Engineer: A leucine sits among charged neighbours on a helix of our target, a cytidine deaminase from Bacteroidota.

The target sequence is: MKEKIIQSIVYEFESDQQIPEAEKKLLDLAELAVNNSYAPYSEFRVGAAALLSTGEVVTGSNQENASYPIGICAERVTLSAVSATHPGKKIIALAITFRGKKKLSEPVSPCGLCRQTLLEYEQRQESPIKIILRGEGGKVLMIKTVKDLLPLYFDGEAL

The starting nanobody, our first baseline, is: EVQLVESGGGLVQPGGSLTLSCAASGFTISTYIMAWYRQAPGKKRELVAGINIGGGASYMDSVKGRFTISRDNAKNSVYLQMNSLRAEDTAVYYCAAYNPRNLSYSYWGQGTLVTVSS

In silico complex, binder last:
Amino acid sequence: MKEKIIQSIVYEFESDQQIPEAEKKLLDLAELAVNNSYAPYSEFRVGAAALLSTGEVVTGSNQENASYPIGICAERVTLSAVSATHPGKKIIALAITFRGKKKLSEPVSPCGLCRQTLLEYEQRQESPIKIILRGEGGKVLMIKTVKDLLPLYFDGEAL
Amino acid sequence: EVQLVESGGGLVQPGGSLTLSCAASGFTISTYIMAWYRQAPGKKRELVAGINIGGGASYMDSVKGRFTISRDNAKNSVYLQMNSLRAEDTAVYYCAAYNPRNLSYSYWGQGTLVTVSS
């Protein structure tokens, strides 16, 4: 039996005052998008903002459905909107913030579906997408590539 | 020269109301996302409310139902109607403009002080 070690790097900041101004602005745009969330079933509202290489920003928010599998997370709404409105443009960063019934000090990470979606976009554009997460207490996690959230992953080379 | 100038701040009793104005010059707000921020003494600056190009407004939970953001593109101005004011609303209020075509082009006002005390 051989042990295989896979490392993931996550950068933590106690406050959004400790990150570059452009990323703080992107988080604030994600926060504004939270209010466009449709989340009557969970009351967990998520907003996302994608910064494109052109400097343009696309936002999105989670859209729930009474049939839960039909619901779409904020990240997937945002990434799909980028493809629809800015085809062929590269995404430099995706900022994510949320509001829930319980106040959580820690940022909440993308779900597995969103991680897989982000991987597809990273590989398609051949460049990493920085992921920036802010919790309700202002703590920020920064992840340089979705591969730090998927130490073992599925991609099109398996097909 | 690009400027955002806030006005309408002052001293008000708890439960009172104020209207803040933000007049833009040197650019047109019609293609910008506009937002109000505030900074209380000893605290970090926080987002209060924002309004999209199409007029859709969003509010932080702490002010939702009490504050109303609006824009008047013809007057190149943004407003914050603040009702049912509380002591914790005491802060310097800042107007900000974000260019959705390029986030590097954003503008800030100098701020206007709102003091809520009995």

How do they meet?

Analyst: All structures and binding outcomes here are computed predictions, not measurements. Numbered sequentially along each chain, that leucine is target Leu29. Against it lie binder Ile33, in the CDR1 loop, and Tyr98 and Leu103, in CDR3. The binder's CDR2 and framework meet the same helix, from target Asp28 to Asn35.

Engineer: Does the Y98V, L103D variant bind less well than the baseline?

Analyst: Yes, it is predicted to bind far less well. Both original CDR3 residues rest on target Lys25 and Leu29, and binder Leu103 also reaches target Leu26 and Val57. The variant has no reliable pose. Valine probably covers less of this greasy patch while aspartate pushes a charge into it, but their effects cannot be separated.

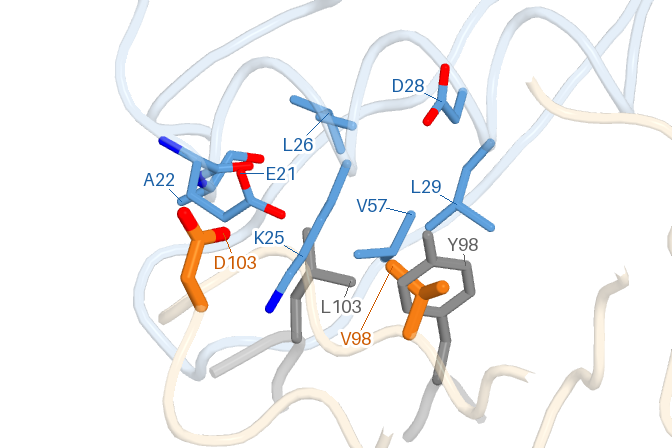
L103D and Y98V overlaid on the earlier pose near target Lys25 and Leu29, with old side chains gray, new ones orange and target residues blue. Each close-up shows one of several predicted models, with close polar atoms joined by dashes; the text goes by what most predictions agree on, which may be fewer bonds.

Engineer: Does the S58L, R101G variant retain less affinity than the baseline?

Analyst: Yes, its computed affinity is much lower. Binder Ser58, in CDR2, touches target Leu32 and Asn35 and hydrogen-bonds to the Leu32 backbone. Arg101, in CDR3, only brushes target Thr54, Gly55 and Glu56. With no dependable placement for the variant, either added bulk or lost charge could be responsible.

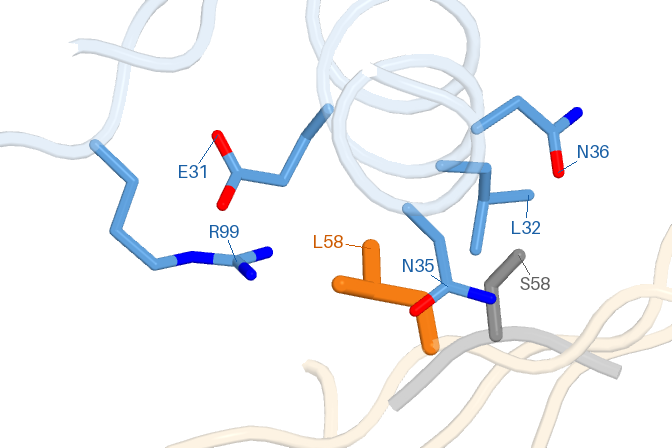
S58L beside target Leu32 and Asn35.

Engineer: Does I33D with S106E help or hurt?

Analyst: It hurts predicted binding badly. Binder Ile33 lies against target Leu29, and Ser106, in CDR3, hydrogen-bonds to target Lys25. The new contacts are too uncertain to describe. An aspartate facing leucine plausibly sheds water without gaining a partner, though this step isolates neither edit.

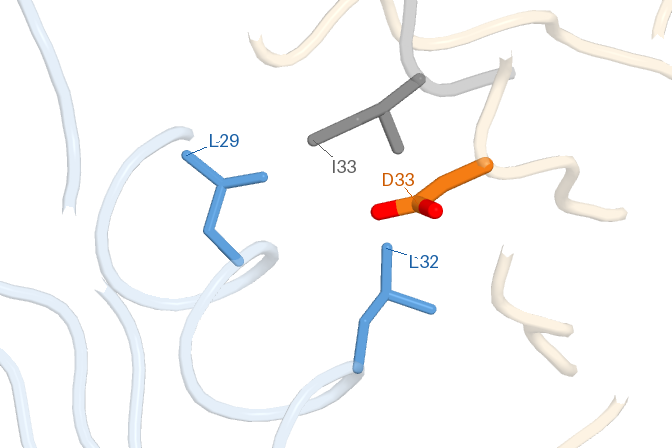
I33D beside target Leu29 and Leu32.

Engineer: Following S106D, how does the binder compare with the baseline?

Analyst: It is predicted to bind better. The serine's hydrogen bond to target Lys25 becomes a salt bridge, with packing preserved, and binder Leu103 gains contact with target Leu51. A short acidic side chain seems well placed to meet the lysine's positive charge. This becomes the baseline.

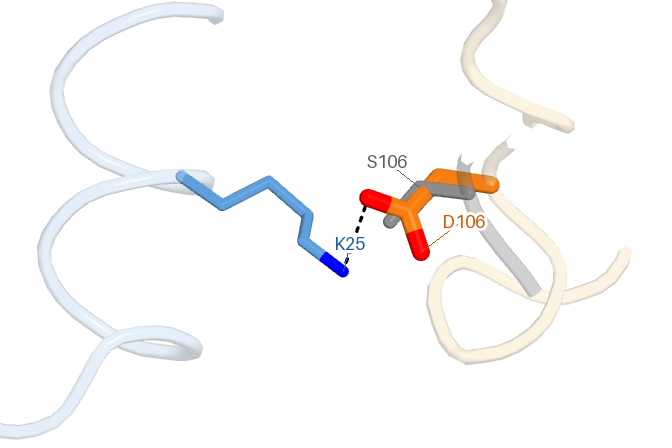
S106D beside target Lys25.

Engineer: Is N52D with Y98F favourable or unfavourable for binding?

Analyst: Favourable, as modelled, and both edits carry forward. Binder position 52, in CDR2, grazes target Asn36 either way. Binder Phe98 lacks the tyrosine's hydroxyl but keeps a ring against target Lys25 and Leu29. Framework Lys44 even loses a salt bridge to target Asp16, so the contacts do not explain the gain.

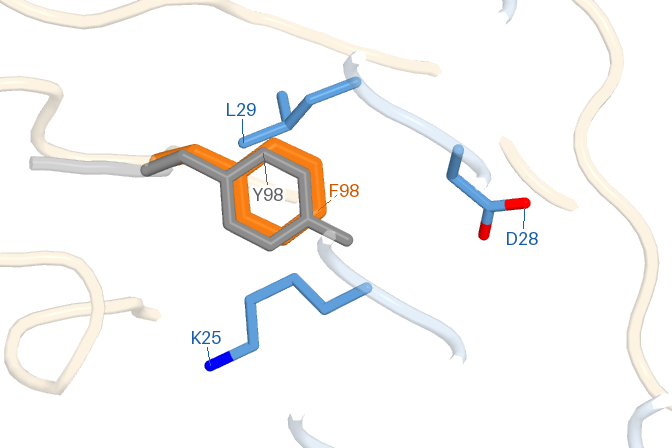
Y98F among target Lys25, Asp28 and Leu29.

Engineer: Does the G50E, R101S variant bind less well than the baseline?

Analyst: Yes, far less well in the prediction. Gly50, in CDR2, sits just within reach of target Leu32, and binder Arg101 lies near target Glu56. No convincing pose emerges. Glutamate may crowd a charge against the leucine, while serine may give up an attraction to the target's acid.

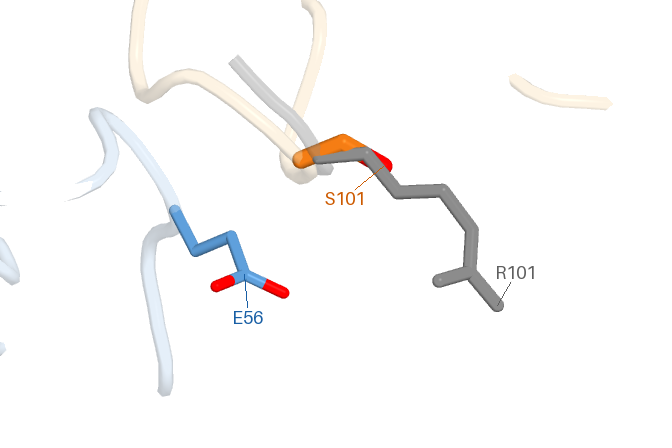
R101S overlaid on the earlier pose near target Glu56.

Engineer: Does S58L alone retain less affinity than the baseline?

Analyst: Yes, it is expected to retain much less. Leucine keeps the serine's contacts with target Leu32 and Asn35 and adds Glu31 and Arg99, while binder Leu103 loses target Leu51. The added neighbours are charged, so a bulky hydrocarbon probably suits them poorly. Touching more of the target need not mean fitting it better.

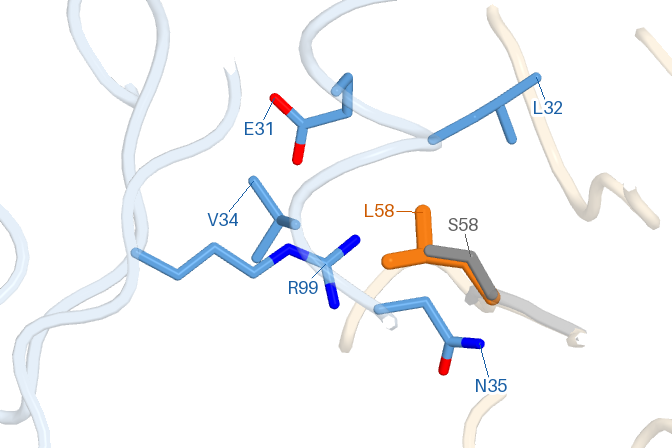
S58L among target Glu31, Leu32, Asn35 and Arg99.

Engineer: Does A57L help or hurt?

Analyst: It hurts modelled binding. This CDR2 position hydrogen-bonds to target Asn35 through its backbone, before and after. The larger side chain adds no contact, and framework Met60 loses its hold on target Glu31, which suggests that the bulk disturbs nearby packing.

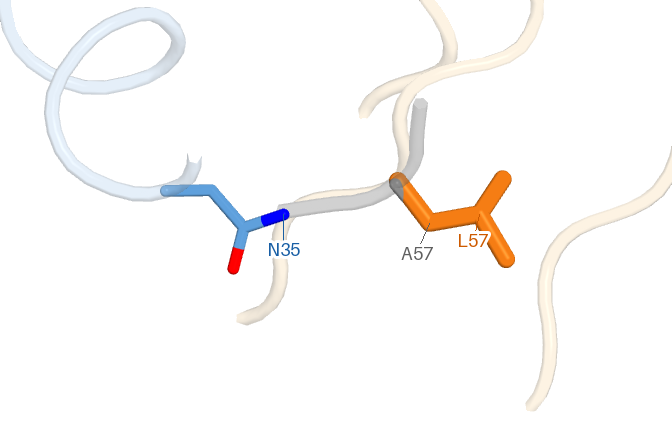
A57L beside target Asn35.

Engineer: Following R101E, how does binding compare with the baseline?

Analyst: It is predicted to be far worse. Binder Arg101 only skims target Thr54, Gly55 and Glu56, yet reversing its charge leaves no trustworthy pose. Repulsion from target Glu56 is a reasonable inference, since charges can interact without close packing.

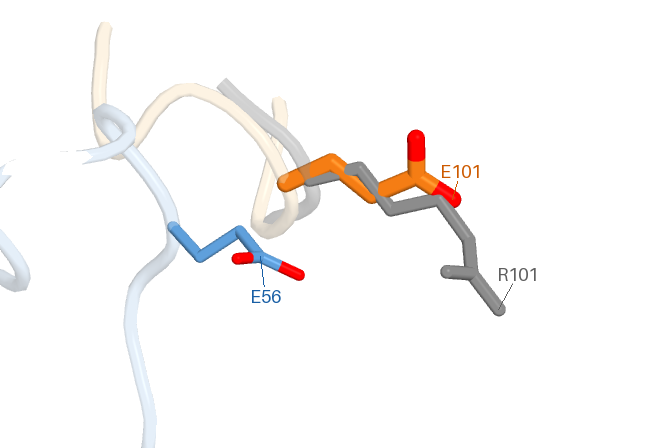
R101E overlaid on the earlier pose near target Glu56.

Engineer: State whether D52S, F98I and L103E together are favourable or unfavourable.

Analyst: Strongly unfavourable, by prediction. Binder Asp52 hardly meets the target, but Phe98 and Leu103 cover target Lys25 and Leu29, with Leu103 extending to target Leu51 and Val57. The variant cannot be placed reliably. As in the first step, losing the ring and charging a hydrophobic position are the likely costs.

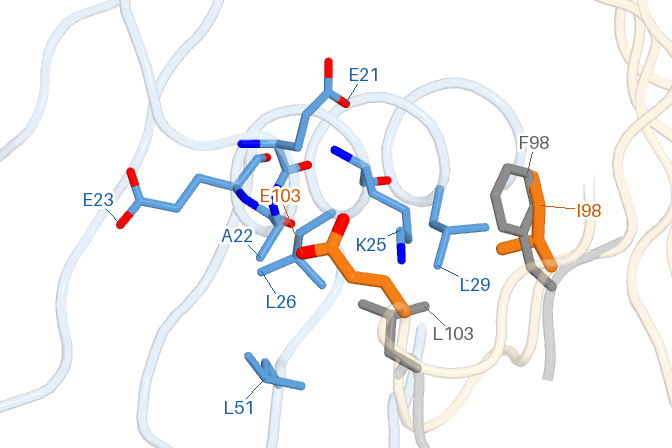
L103E and F98I overlaid on the earlier pose near target Lys25, Leu29 and Leu51.

Engineer: Does the G50F, D106W variant bind less well than the baseline?

Analyst: Yes, its computed binding is much weaker. Binder Phe50 reaches target Leu29, Leu32, Val57 and Thr59, and binder Trp106 trades the salt bridge for packing against target Glu21 and Lys25. The whole binder shifts, and its Leu47, Ala57 and Ser58 lose contacts with target Glu31, Asn35 and Leu32, respectively. The large rings may lever it out of place.

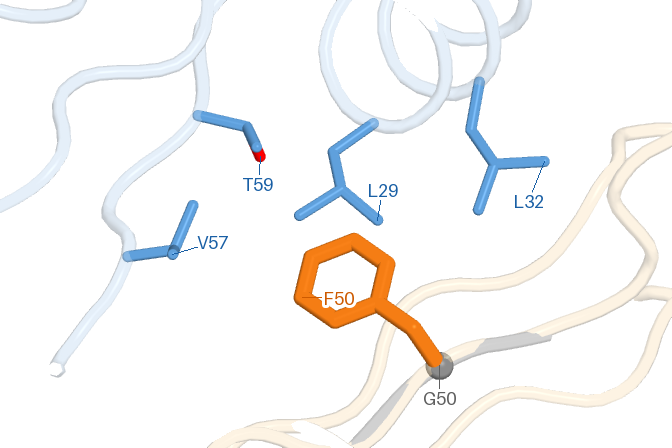
G50F near target Leu29, Leu32, Val57 and Thr59, with the old binder overlaid on the new pose.

Engineer: Does the G56S, P100M, L103F variant retain less affinity than the baseline?

Analyst: No, it is predicted to hold more, and becomes the baseline. In CDR2, Ser56 hydrogen-bonds to target Asn35, where glycine has no steady contact. In CDR3, Met100 keeps the proline's backbone bond to target Val57 and adds packing against Val57 and Leu29.

Binder Phe103 keeps the leucine's contacts and spreads onto target Ala22, Leu26 and Gly55. Binder Ile33 lets go of target Leu29, while framework Lys44 gains a hydrogen bond to the target's Gln17 backbone. Fuller coverage of the hydrophobic patch probably helps, though no single edit can take the credit.

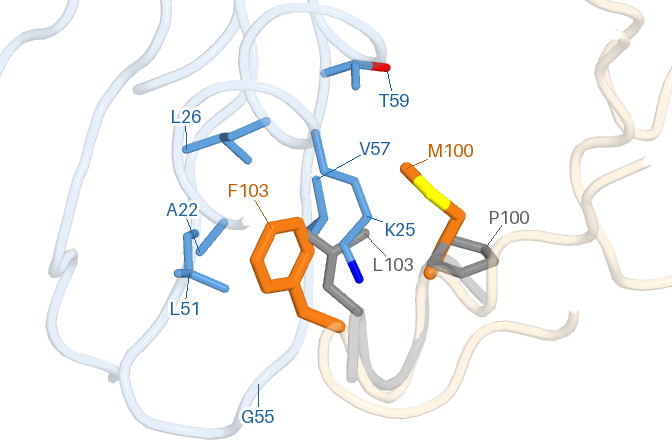
L103F and P100M among target Ala22, Leu26, Leu51 and Val57.

Engineer: Do M100P, N102D and F103L together help or hurt?

Analyst: They hurt predicted binding. The two reversions keep their backbone bonds to target Val57 and Gly55 but surrender the extra packing. Binder Asp102, in CDR3, brushes target Thr54, Gly55 and acidic Glu56, whereas asparagine brushes only Gly55. Binder Ile33 regains target Leu29, and Lys44 swaps its backbone bond for the salt bridge to target Asp16. Thinner packing, charge repulsion or both could explain the decline.

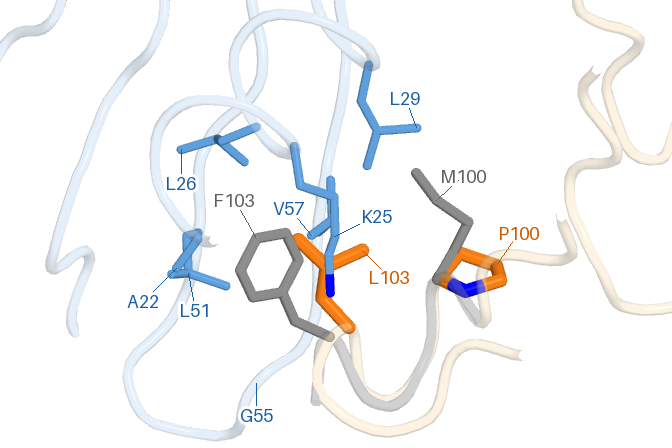
F103L and M100P among target Leu26, Leu29, Leu51 and Val57.

Engineer: Following G50W, how does the binder compare with the baseline?

Analyst: It is expected to bind far worse. The largest side chain replaces glycine next to target Leu32, and no credible pose remains. This lone edit suggests that there is little room here, consistent with the steps containing glutamate and phenylalanine at this position.

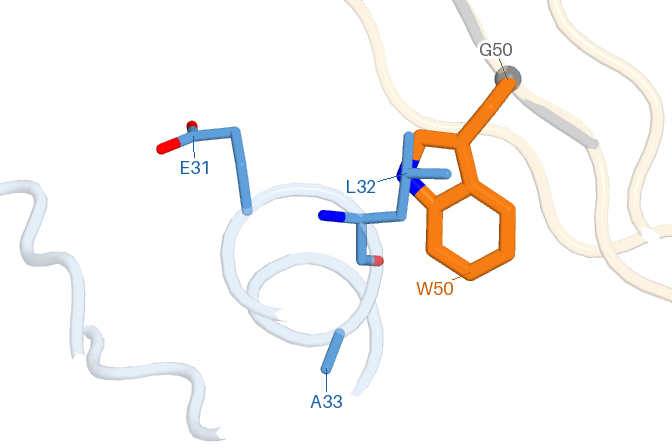
G50W overlaid on the earlier pose near target Glu31, Leu32 and Ala33.

Engineer: Is M100R with N102Y favourable or unfavourable?

Analyst: Very unfavourable, as computed. Binder Arg100 merely grazes target Val57, losing the methionine's packing and backbone bond. Binder Tyr102 and Arg101 now lean on target Glu56, the arginine forming a salt bridge. Those gains apparently cannot offset a charge on the hydrophobic patch and the lost backbone pairing.

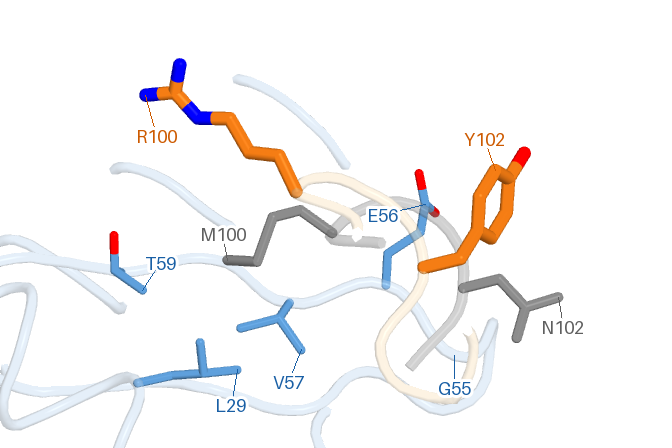
M100R and N102Y near target Leu29, Glu56 and Val57.

Engineer: Does the D52S, S58Q, F98V variant bind less well than the baseline?

Analyst: Yes, the prediction is far poorer. The edits alter a marginal contact with target Asn36, lengthen the side chain facing target Leu32 and Asn35, and remove the ring over target Lys25 and Leu29. The resulting pose is uncertain. Crowding at binder position 58 and lost coverage at 98 would both fit earlier steps.

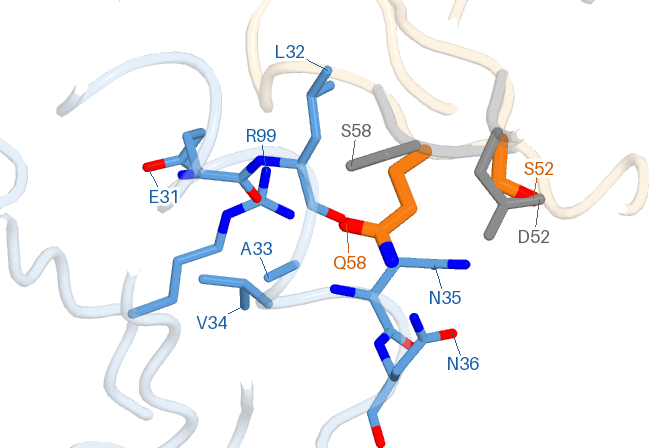
S58Q and D52S overlaid on the earlier pose near target Leu32, Asn35 and Asn36.

Engineer: Which design comes out best overall?

Analyst: The one carrying N52D, G56S, Y98F, P100M, L103F and S106D. It is predicted to bind far better than the start, with a confidently modelled interface.

Its sequence is: EVQLVESGGGLVQPGGSLTLSCAASGFTISTYIMAWYRQAPGKKRELVAGIDIGGSASYMDSVKGRFTISRDNAKNSVYLQMNSLRAEDTAVYYCAAFNMRNFSYDYWGQGTLVTVSS

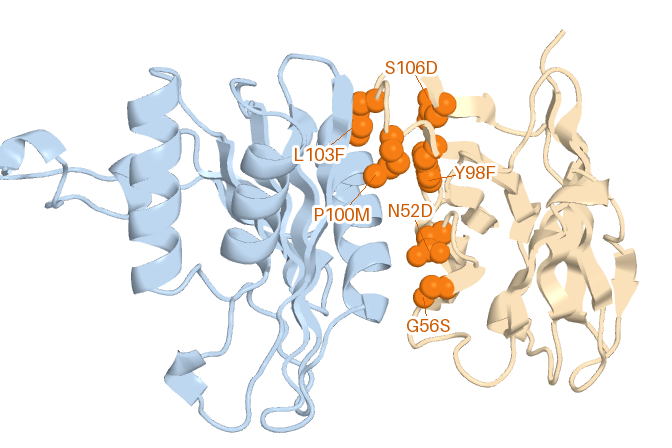
The final complex, with the target pale blue, the binder pale orange and side chains that differ from the start as orange spheres.

Engineer: What does this target want from a binder?

Analyst: The predictions favour hydrophobic CDR3 side chains over target Leu26, Leu29, Leu51 and Val57: an aromatic ring at binder position 98, methionine at 100 and phenylalanine at 103, although those choices come from combined edits. Backbone bonds to target Gly55 and Val57 hold that loop, and binder Asp106, beneficial on its own, pairs with target Lys25.

In CDR2 they favour small residues, namely Gly50, Ser56, Ala57 and Ser58, around target Leu32 and Asn35. Framework Tyr37, Leu47 and Met60 line the target helix, and binder Asp61 pairs with target Lys103, but alternatives there are unexplored.

The predictions argue against bulk at binder positions 50, 57 and 58, and against an acid in place of Arg101. Less directly, they also discourage a smaller, branched side chain at 98 and a charge at 100 or 103.